# Nanobody design against a bacterial isochorismatase-like domain-containing protein

Target sequence: MARRSLLLLIDFQARLMPVLSGGTEAINSAIWLGGIAQALEIPVWLTEHCPDKLGASAPMTHLLSERTRCFTKRSFSALDAQDFRKALEQSGCDQLVVCGAEAHVCVMQTVLSLCGAGYRVALVADGVASRRPREAALGVARCEAAGASIVSAEMVAYEWLGCADHVLFGDIHRRYLKPRAAEHLTFPGLGG

Starting nanobody, numbered sequentially along the chain: QVQLVESGGGLVQPGGSLRLSCAASGSISENDLMGWYRQAPGEQRESVASMIDPDIIYYADSVKGRFTISRDNAKNTVALQMNSLKPEDTAVYYCHAFVAGRSYSLLYWGQGTQVTVSS

The predicted pose of the binder on its target:
Amino acid sequence: MARRSLLLLIDFQARLMPVLSGGTEAINSAIWLGGIAQALEIPVWLTEHCPDKLGASAPMTHLLSERTRCFTKRSFSALDAQDFRKALEQSGCDQLVVCGAEAHVCVMQTVLSLCGAGYRVALVADGVASRRPREAALGVARCEAAGASIVSAEMVAYEWLGCADHVLFGDIHRRYLKPRAAEHLTFPGLGG
Amino acid sequence: QVQLVESGGGLVQPGGSLRLSCAASGSISENDLMGWYRQAPGEQRESVASMIDPDIIYYADSVKGRFTISRDNAKNTVALQMNSLKPEDTAVYYCHAFVAGRSYSLLYWGQGTQVTVSS
């Protein structure tokens, strides 16, 4: 199961983040989920749109390692980047969990392409953002209509674990699930 | 291809200062990330400071106000000025860069330089 699921973090780039509504919240949810993915040995991939203009994925420094893959692109859909498409086809993954920005631009176009190519897509509503909350909500609705499941980061974490007897459940619960359970969270992908 | 070489580590008393420097070979643009991580024995590597030139800078809470990161793109260097050092700052400090290429962004690390804060 872990080898068939992939966490995709779209365009969390330094020069884009300051203009997003709920961007900090989306980043925090993505980092939280990325940490769990890494602990479960689920691949975490990044994309960067025009990094010569939008800068590096500085908000994601906590997740950067020798195992982290990051693809650069100039297309809005990541599937239009040949190296990303080829790597995804070779990965053996059939489910993508998606966070990123902007929800109504690169995120949406990537999700639509993934659904059309036959991948199961879970779009993380507390892990996506746009400049305007209504644009994020419209982008998410468009993805749902195309067949993506709209989920929270917490739903994904529990689905990856599957049951309380998972060998890593105790560690992940202590490090991730319990500390976040008391937090008051927002869902930028649902319009704020 | 990017290679990173750190310098400036050493032994210092609590309250002292050190300046780390990292020279990069190869192309690094102002929009690429450069920064510093550290790893104490038995601990996971943690981000200390990173920046995208000239004004996008991140610091760990534990070092904010004491450490200052800076870049000199003409010399292709990044530096970390470390003031008011504490024993808990003892670690190997690694320079890193996250550099965009045509199809991929790649993470590069230096070999690390030891910083020891002890009387």

All structures and binding outcomes here come from computed models of the complex, not from measurements.

## CDR3 and the target strand at Cys70 to Thr72

The first variant applies F98L+S103T+Y104R to the starting design. Binder Phe98 packs against target Leu64 and Cys70, while Ser103 and Tyr104 both touch target Asp83 and hydrogen-bond to target Thr72 through their backbones. The result is a predicted gain, and this variant becomes the reference. Leu98 keeps the Leu64 contact, and Thr103 keeps the backbone bonds but loses a hydrogen bond to Asp83. Arg104 forms a salt bridge with Asp83, which may offset its closeness to the positively charged target Arg69.

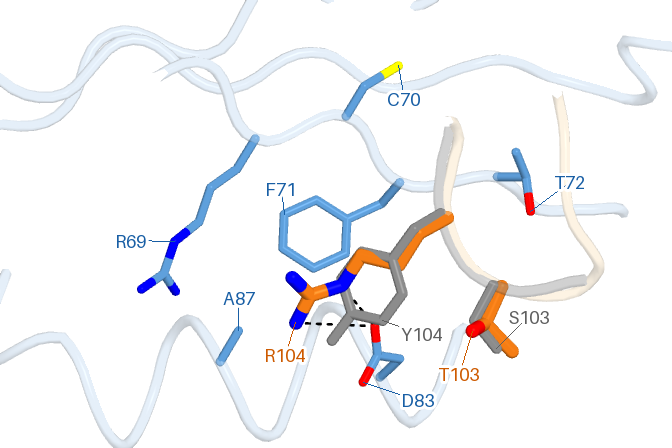
Y104R and S103T near target Arg69, Phe71, Thr72 and Asp83, with old side chains gray, new ones orange and target residues blue. In every panel, a dashed line is a polar contact in that particular model; the description keeps to bonds found in a majority of the models.

Next comes I52W+R104G+S105A. Binder Ile52 lies against target Ala14, Gly55, Ala56 and Ala58, Arg104 pairs with target Asp83, and Ser105 hydrogen-bonds to target Glu48 and the Cys70 backbone. Binding is predicted to weaken greatly, so the reference stands. No reliable pose emerges, but the missing charge, missing hydroxyl and bulky tryptophan are all plausible causes.

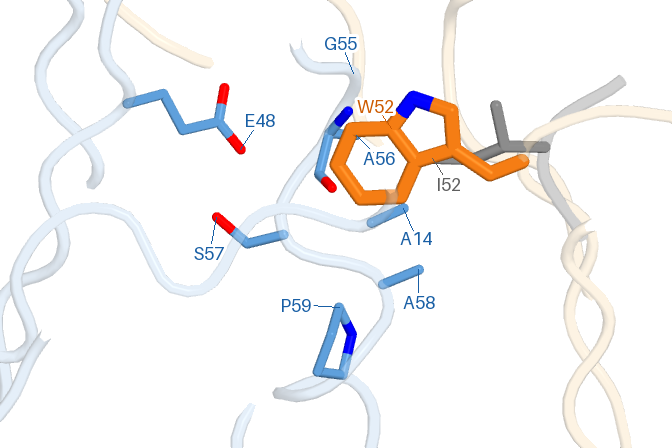
I52W with target Ala14, Gly55, Ala56 and Ala58.

L33Y+S50A+S105W changes binder Leu33, which rests on target Ala58, Ser50, which grazes target Thr61, and Ser105, the partner of target Glu48. It brings a large predicted loss. The nanobody docks differently, with Tyr33 and Ala50 on target Pro18 and Trp105 on target Pro59 and Met60. The larger rings may not fit the original arrangement.

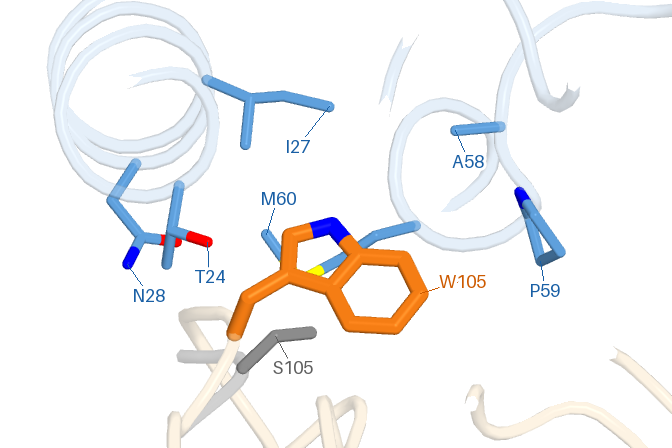
S105W with target Asn28, Pro59 and Met60.

In D53S+P54A+S105T, binder Asp53 starts with a backbone hydrogen bond to target Arg15, Pro54 only brushes that arginine, and Ser105 bonds to target Glu48. This is expected to be a much weaker binder, and its placement is uncertain. Threonine retains a hydroxyl, but its added methyl may crowd the strand, and removing the proline could loosen CDR2.

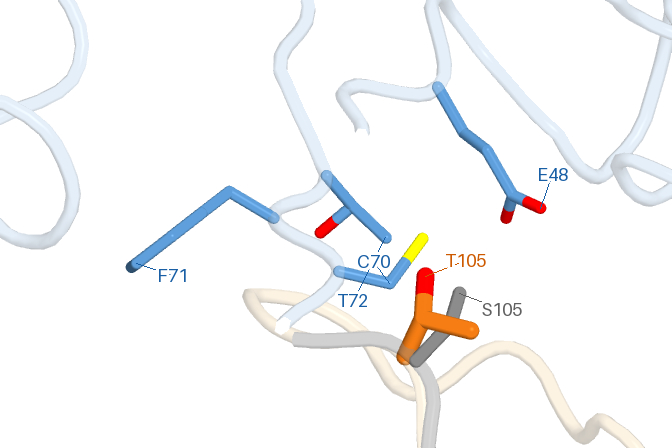
S105T beside target Glu48, Cys70, Phe71 and Thr72.

## CDR1 and CDR2 around target Arg15 and Ala56

N31S+D32N alters neighboring CDR1 residues. Binder Asn31 hydrogen-bonds to target Arg15 and the backbones of Asp52 and Ala56, and packs on Gly55, whereas Asp32 has only a glancing contact with Ala56. A large predicted loss follows, with no dependable pose. Serine may be too short to reproduce the asparagine's network, though the other substitution could also matter.

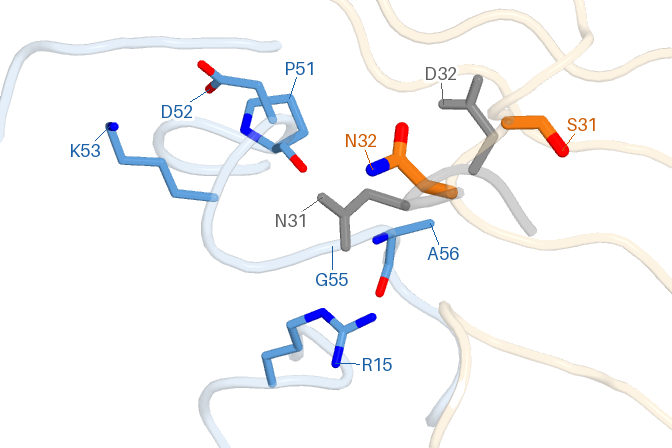
N31S and D32N near target Arg15, Asp52, Gly55 and Ala56.

D32W+L98S replaces binder Asp32, at the edge of target Ala56, and Leu98, which lies on target Leu64. The pair is predicted to weaken binding sharply. The pose shifts, Trp32 finds no lasting partner, and Ser98 only skims target Ala56 and His62. Binder Asn31 also loses its hold on the target loop. A small polar residue probably covers Leu64 poorly.

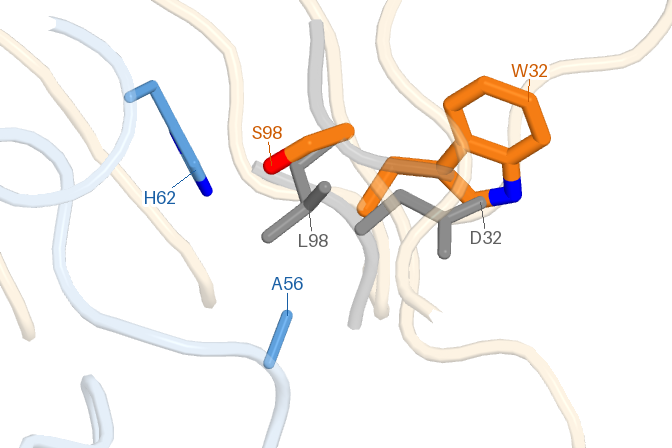
L98S and D32W with target Ala56 and His62.

I52P+D55N acts on binder Ile52, set against target Ala14, Gly55, Ala56 and Ala58, and on Asp55, lightly touching target Arg15. The predicted loss is large, and the model cannot place the nanobody with confidence. Proline may distort the CDR2 backbone, while asparagine removes a negative charge near the arginine.

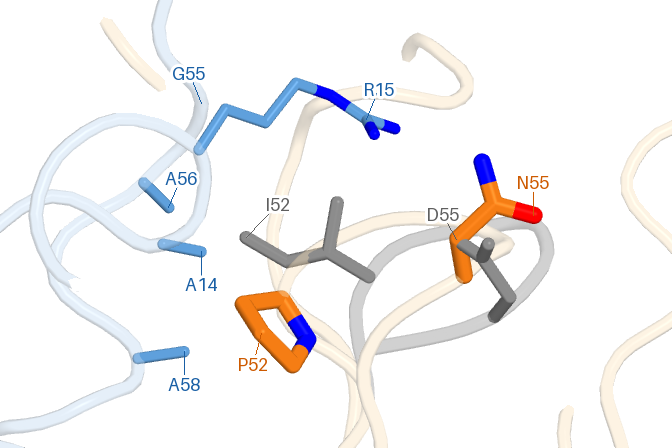
I52P and D55N near target Ala14, Arg15, Gly55 and Ala56.

E30R+I52V+I57A changes that same isoleucine, along with binder Glu30, which grazes target Arg15, and Ile57, which has no consistent target contact. This variant is expected to be a stronger binder and takes over as the reference. Val52 packs only on target Ala14, Ala57 stays clear of the target, and Arg30 puts a like charge near Arg15. These contacts do not explain the gain.

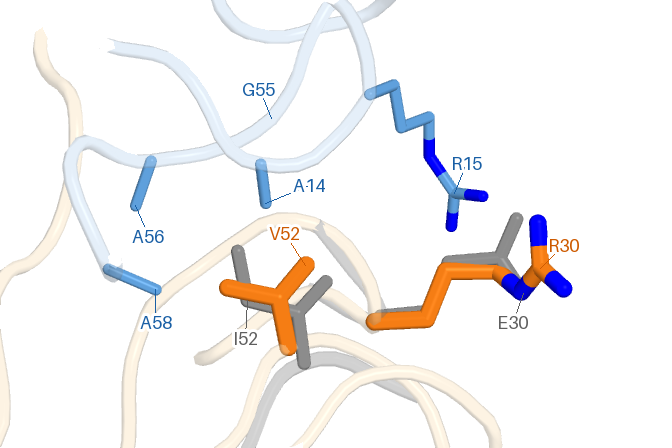
I52V and E30R near target Ala14, Arg15, Ala56 and Ala58.

## Across the CDR2 and CDR3 contacts

R30Y+S50T+T103M replaces binder Arg30 near target Arg15, Ser50 at the fringe of target Ala58 and Thr61, and Thr103 on target Thr72 and Asp83. Binding is predicted to weaken markedly, leaving the reference unchanged. In a shifted pose, Tyr30 has no stable contact, Thr50 meets Arg15, and Met103 lies on target Tyr176. The backbone pairing of position 103 with Thr72 is gone, perhaps because a long side chain fits poorly there.

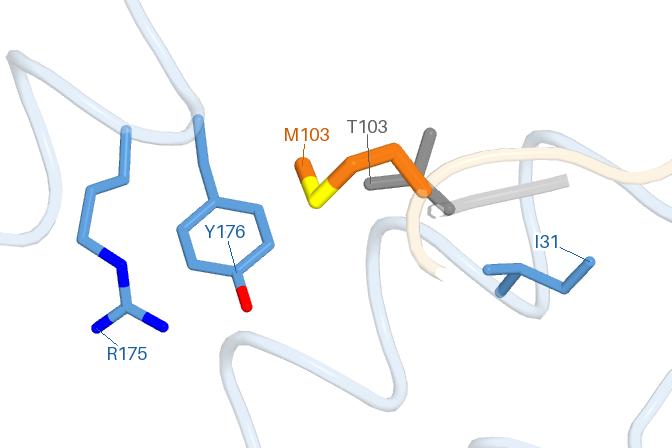
T103M with target Ile31, Arg175 and Tyr176.

I56F+S105T involves binder Ile56, packed on target Ala14 and Arg15, and Ser105, bonded to target Glu48 and Cys70. The outcome is a large predicted loss without a trustworthy pose. Threonine at 105 has now fared badly with different companions, which casts suspicion on it without clearing the phenylalanine.

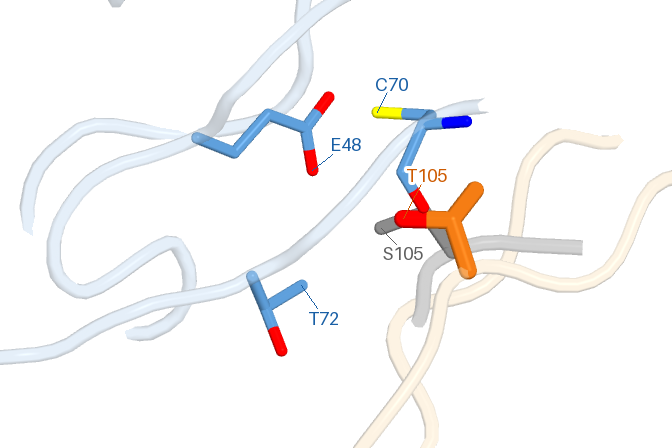
S105T with target Glu48, Cys70 and Thr72.

L33I+Y58F+L98A modifies three packing residues: binder Leu33 on target Ala58, Tyr58 on target Ala58 and Pro59, and Leu98 on target Leu64. A much weaker binder is expected. As the pose slides, Ile33 and Ala98 meet target His62, and Phe58 adds target Ala14 and Met17. Position 98 leaves Leu64, and binder Arg45 loses its salt bridge to target Glu66. As with serine, alanine may be too small at 98.

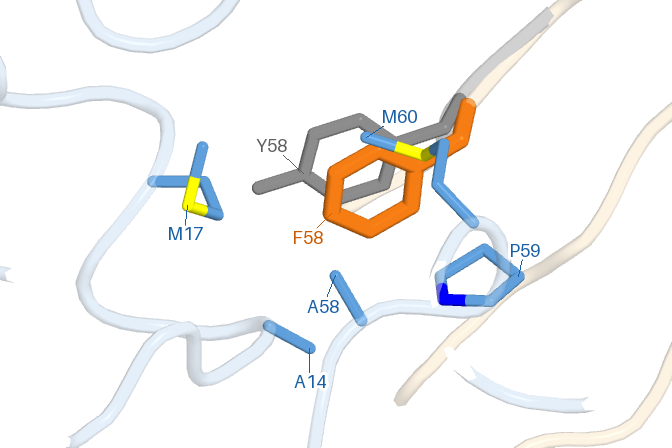
Y58F with target Ala14, Met17, Ala58 and Pro59.

D32E+G101N changes binder Asp32, in slight contact with target Ala56, and Gly101, whose backbone hydrogen-bonds to target Thr72. It is predicted to weaken binding greatly, and no convincing complex forms. The CDR3 turn may need glycine's flexibility, although every variant that replaces Asp32 also fares badly.

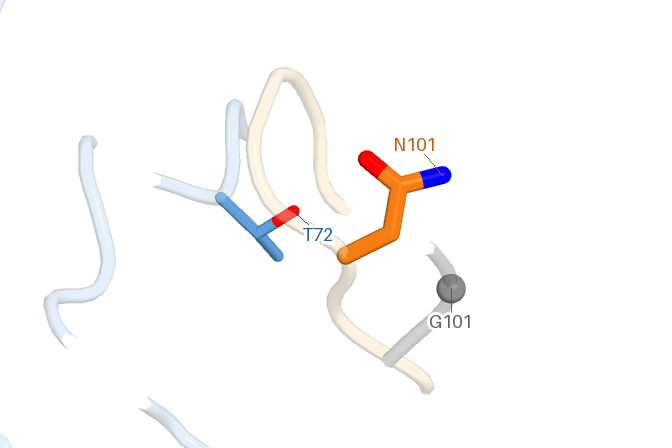
G101N beside target Thr72.

In S50R+I56T+S105V, binder Ser50 initially skims target Ala58 and Thr61, Ile56 covers target Ala14 and Arg15, and Ser105 bonds to target Glu48. The predicted loss is again large, with the pose unresolved. Valine cannot make serine's side-chain hydrogen bond, threonine offers less nonpolar surface, and arginine may be too long for its site.

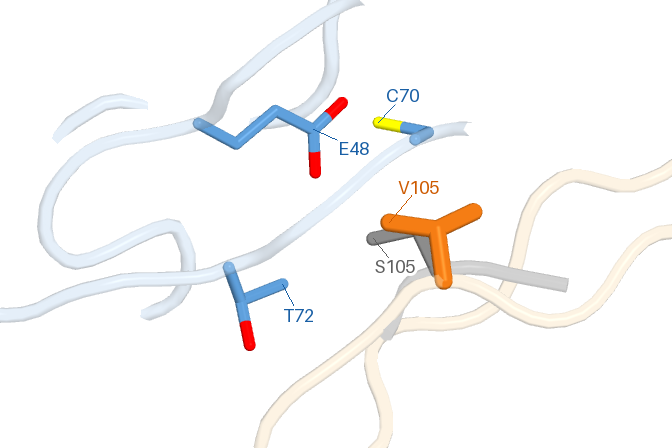
S105V beside target Glu48, Cys70 and Thr72.

Y58F+G101Y+T103K alters binder Tyr58, on target Ala58 and Pro59, together with Gly101 and Thr103, both backbone partners of target Thr72. This is expected to be a far weaker binder, and the model settles on no firm pose. Lysine could in principle pair with target Asp83, but two large side chains may disrupt the CDR3 turn.

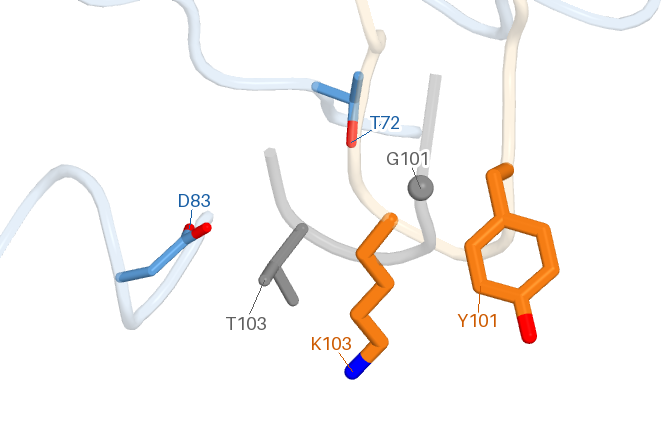
T103K and G101Y with target Thr72 and Asp83.

## Around target Ala58 and Asp83

N31L+L33F+Y58L replaces binder Asn31, with its hydrogen bonds to target Arg15, Asp52 and Ala56, and Leu33 and Tyr58, which share target Ala58. A large predicted loss results, with no credible placement. Leucine lacks the asparagine's hydrogen-bonding amide, and phenylalanine at 33 may be too bulky, as tyrosine may have been.

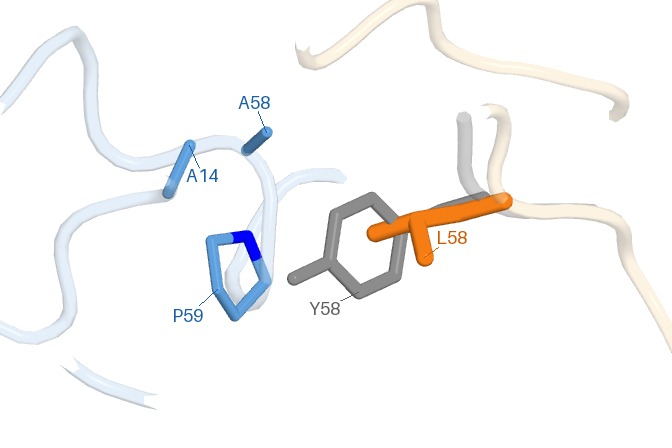
Y58L with target Ala14, Ala58 and Pro59.

A57I+T103S+R104Y restores three starting residues. Binder Ala57 makes no regular target contact, Thr103 pairs with target Thr72, and Arg104 forms the salt bridge to target Asp83. Predicted binding is essentially unchanged, and the reference stays. Ile57 remains off the target, Ser103 regains its hydrogen bond to Asp83, and Tyr104 packs on Asp83 and target Phe71. The salt bridge therefore seems replaceable. This hints that F98L mattered in the first variant, though it is never tested alone.

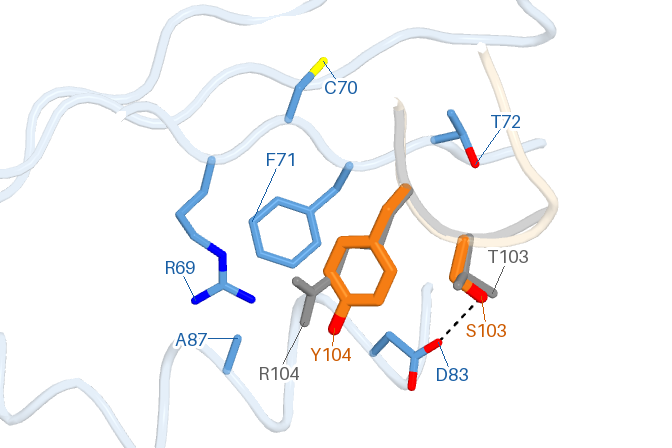
R104Y and T103S near target Arg69, Phe71, Thr72 and Asp83.

L33A+D53G shortens binder Leu33, on target Ala58, and Asp53, which in this reference only brushes target Arg15. The pair is predicted to strengthen binding and is carried forward. Ala33 and Gly53 keep those same contacts. Binder Tyr37, Ser50 and Tyr58 gain packing on target Thr61, Ala58 and Ala14, respectively, while Arg104 loses its backbone bond to target Thr72. Less bulk may let this face of the nanobody settle closer.

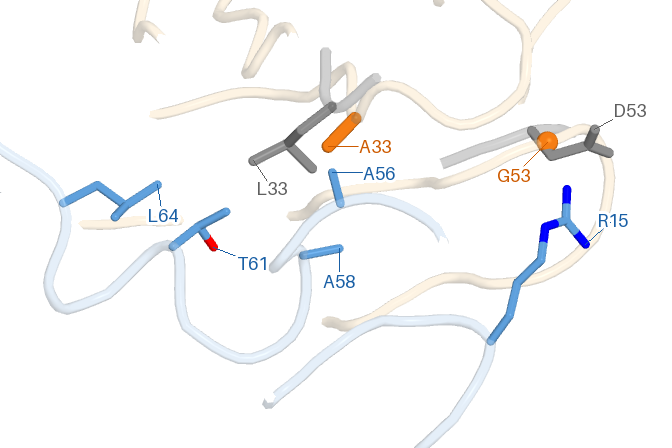
L33A and D53G near target Arg15, Ala56, Ala58 and Thr61.

## The complete interface

The best design carries E30R+L33A+I52V+D53G+I57A+F98L+S103T+Y104R. It has a confidently modeled interface and is expected to be a far stronger binder than the starting nanobody.

Its sequence: QVQLVESGGGLVQPGGSLRLSCAASGSISRNDAMGWYRQAPGEQRESVASMVGPDIAYYADSVKGRFTISRDNAKNTVALQMNSLKPEDTAVYYCHALVAGRTRSLLYWGQGTQVTVSS

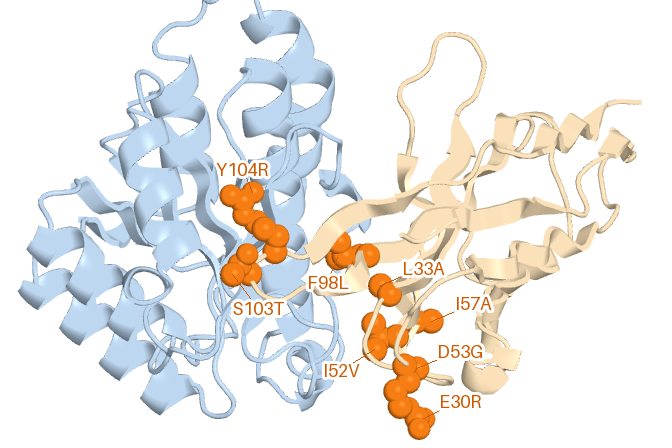
The whole final complex, with the target pale blue, the binder pale orange and side chains that differ from the start as orange spheres.

Because the substitutions always come in groups, the preferences at individual positions are inferences. The predictions favor a CDR3 whose backbone pairs with target Cys70 and Thr72. That means glycine at binder position 101, serine or threonine at 103, and serine at 105 to reach target Glu48. Position 104 accepts arginine or tyrosine against target Phe71 and Asp83. Leucine at 98, together with binder Leu107, supplies nonpolar cover for target Leu64.

Elsewhere, the models favor binder Asn31 for its hydrogen bonds to target Arg15 and the Asp52 to Ala56 loop. Compact residues, namely Ala33, Ser50, Val52 and Gly53, suit the surface around target Ala14 and Ala58, with binder Ile56 and Tyr58 packing alongside. Framework Tyr37 and Ser47 hydrogen-bond to target Thr61.

The predictions argue against aromatic bulk at binder positions 33 and 52, proline at 52, very small residues at 98 and long ones at 103. Replacing Asn31, Asp32, Ser50, Ile56, Tyr58, Gly101 or Ser105 always accompanies a large predicted loss, even when the change looks conservative.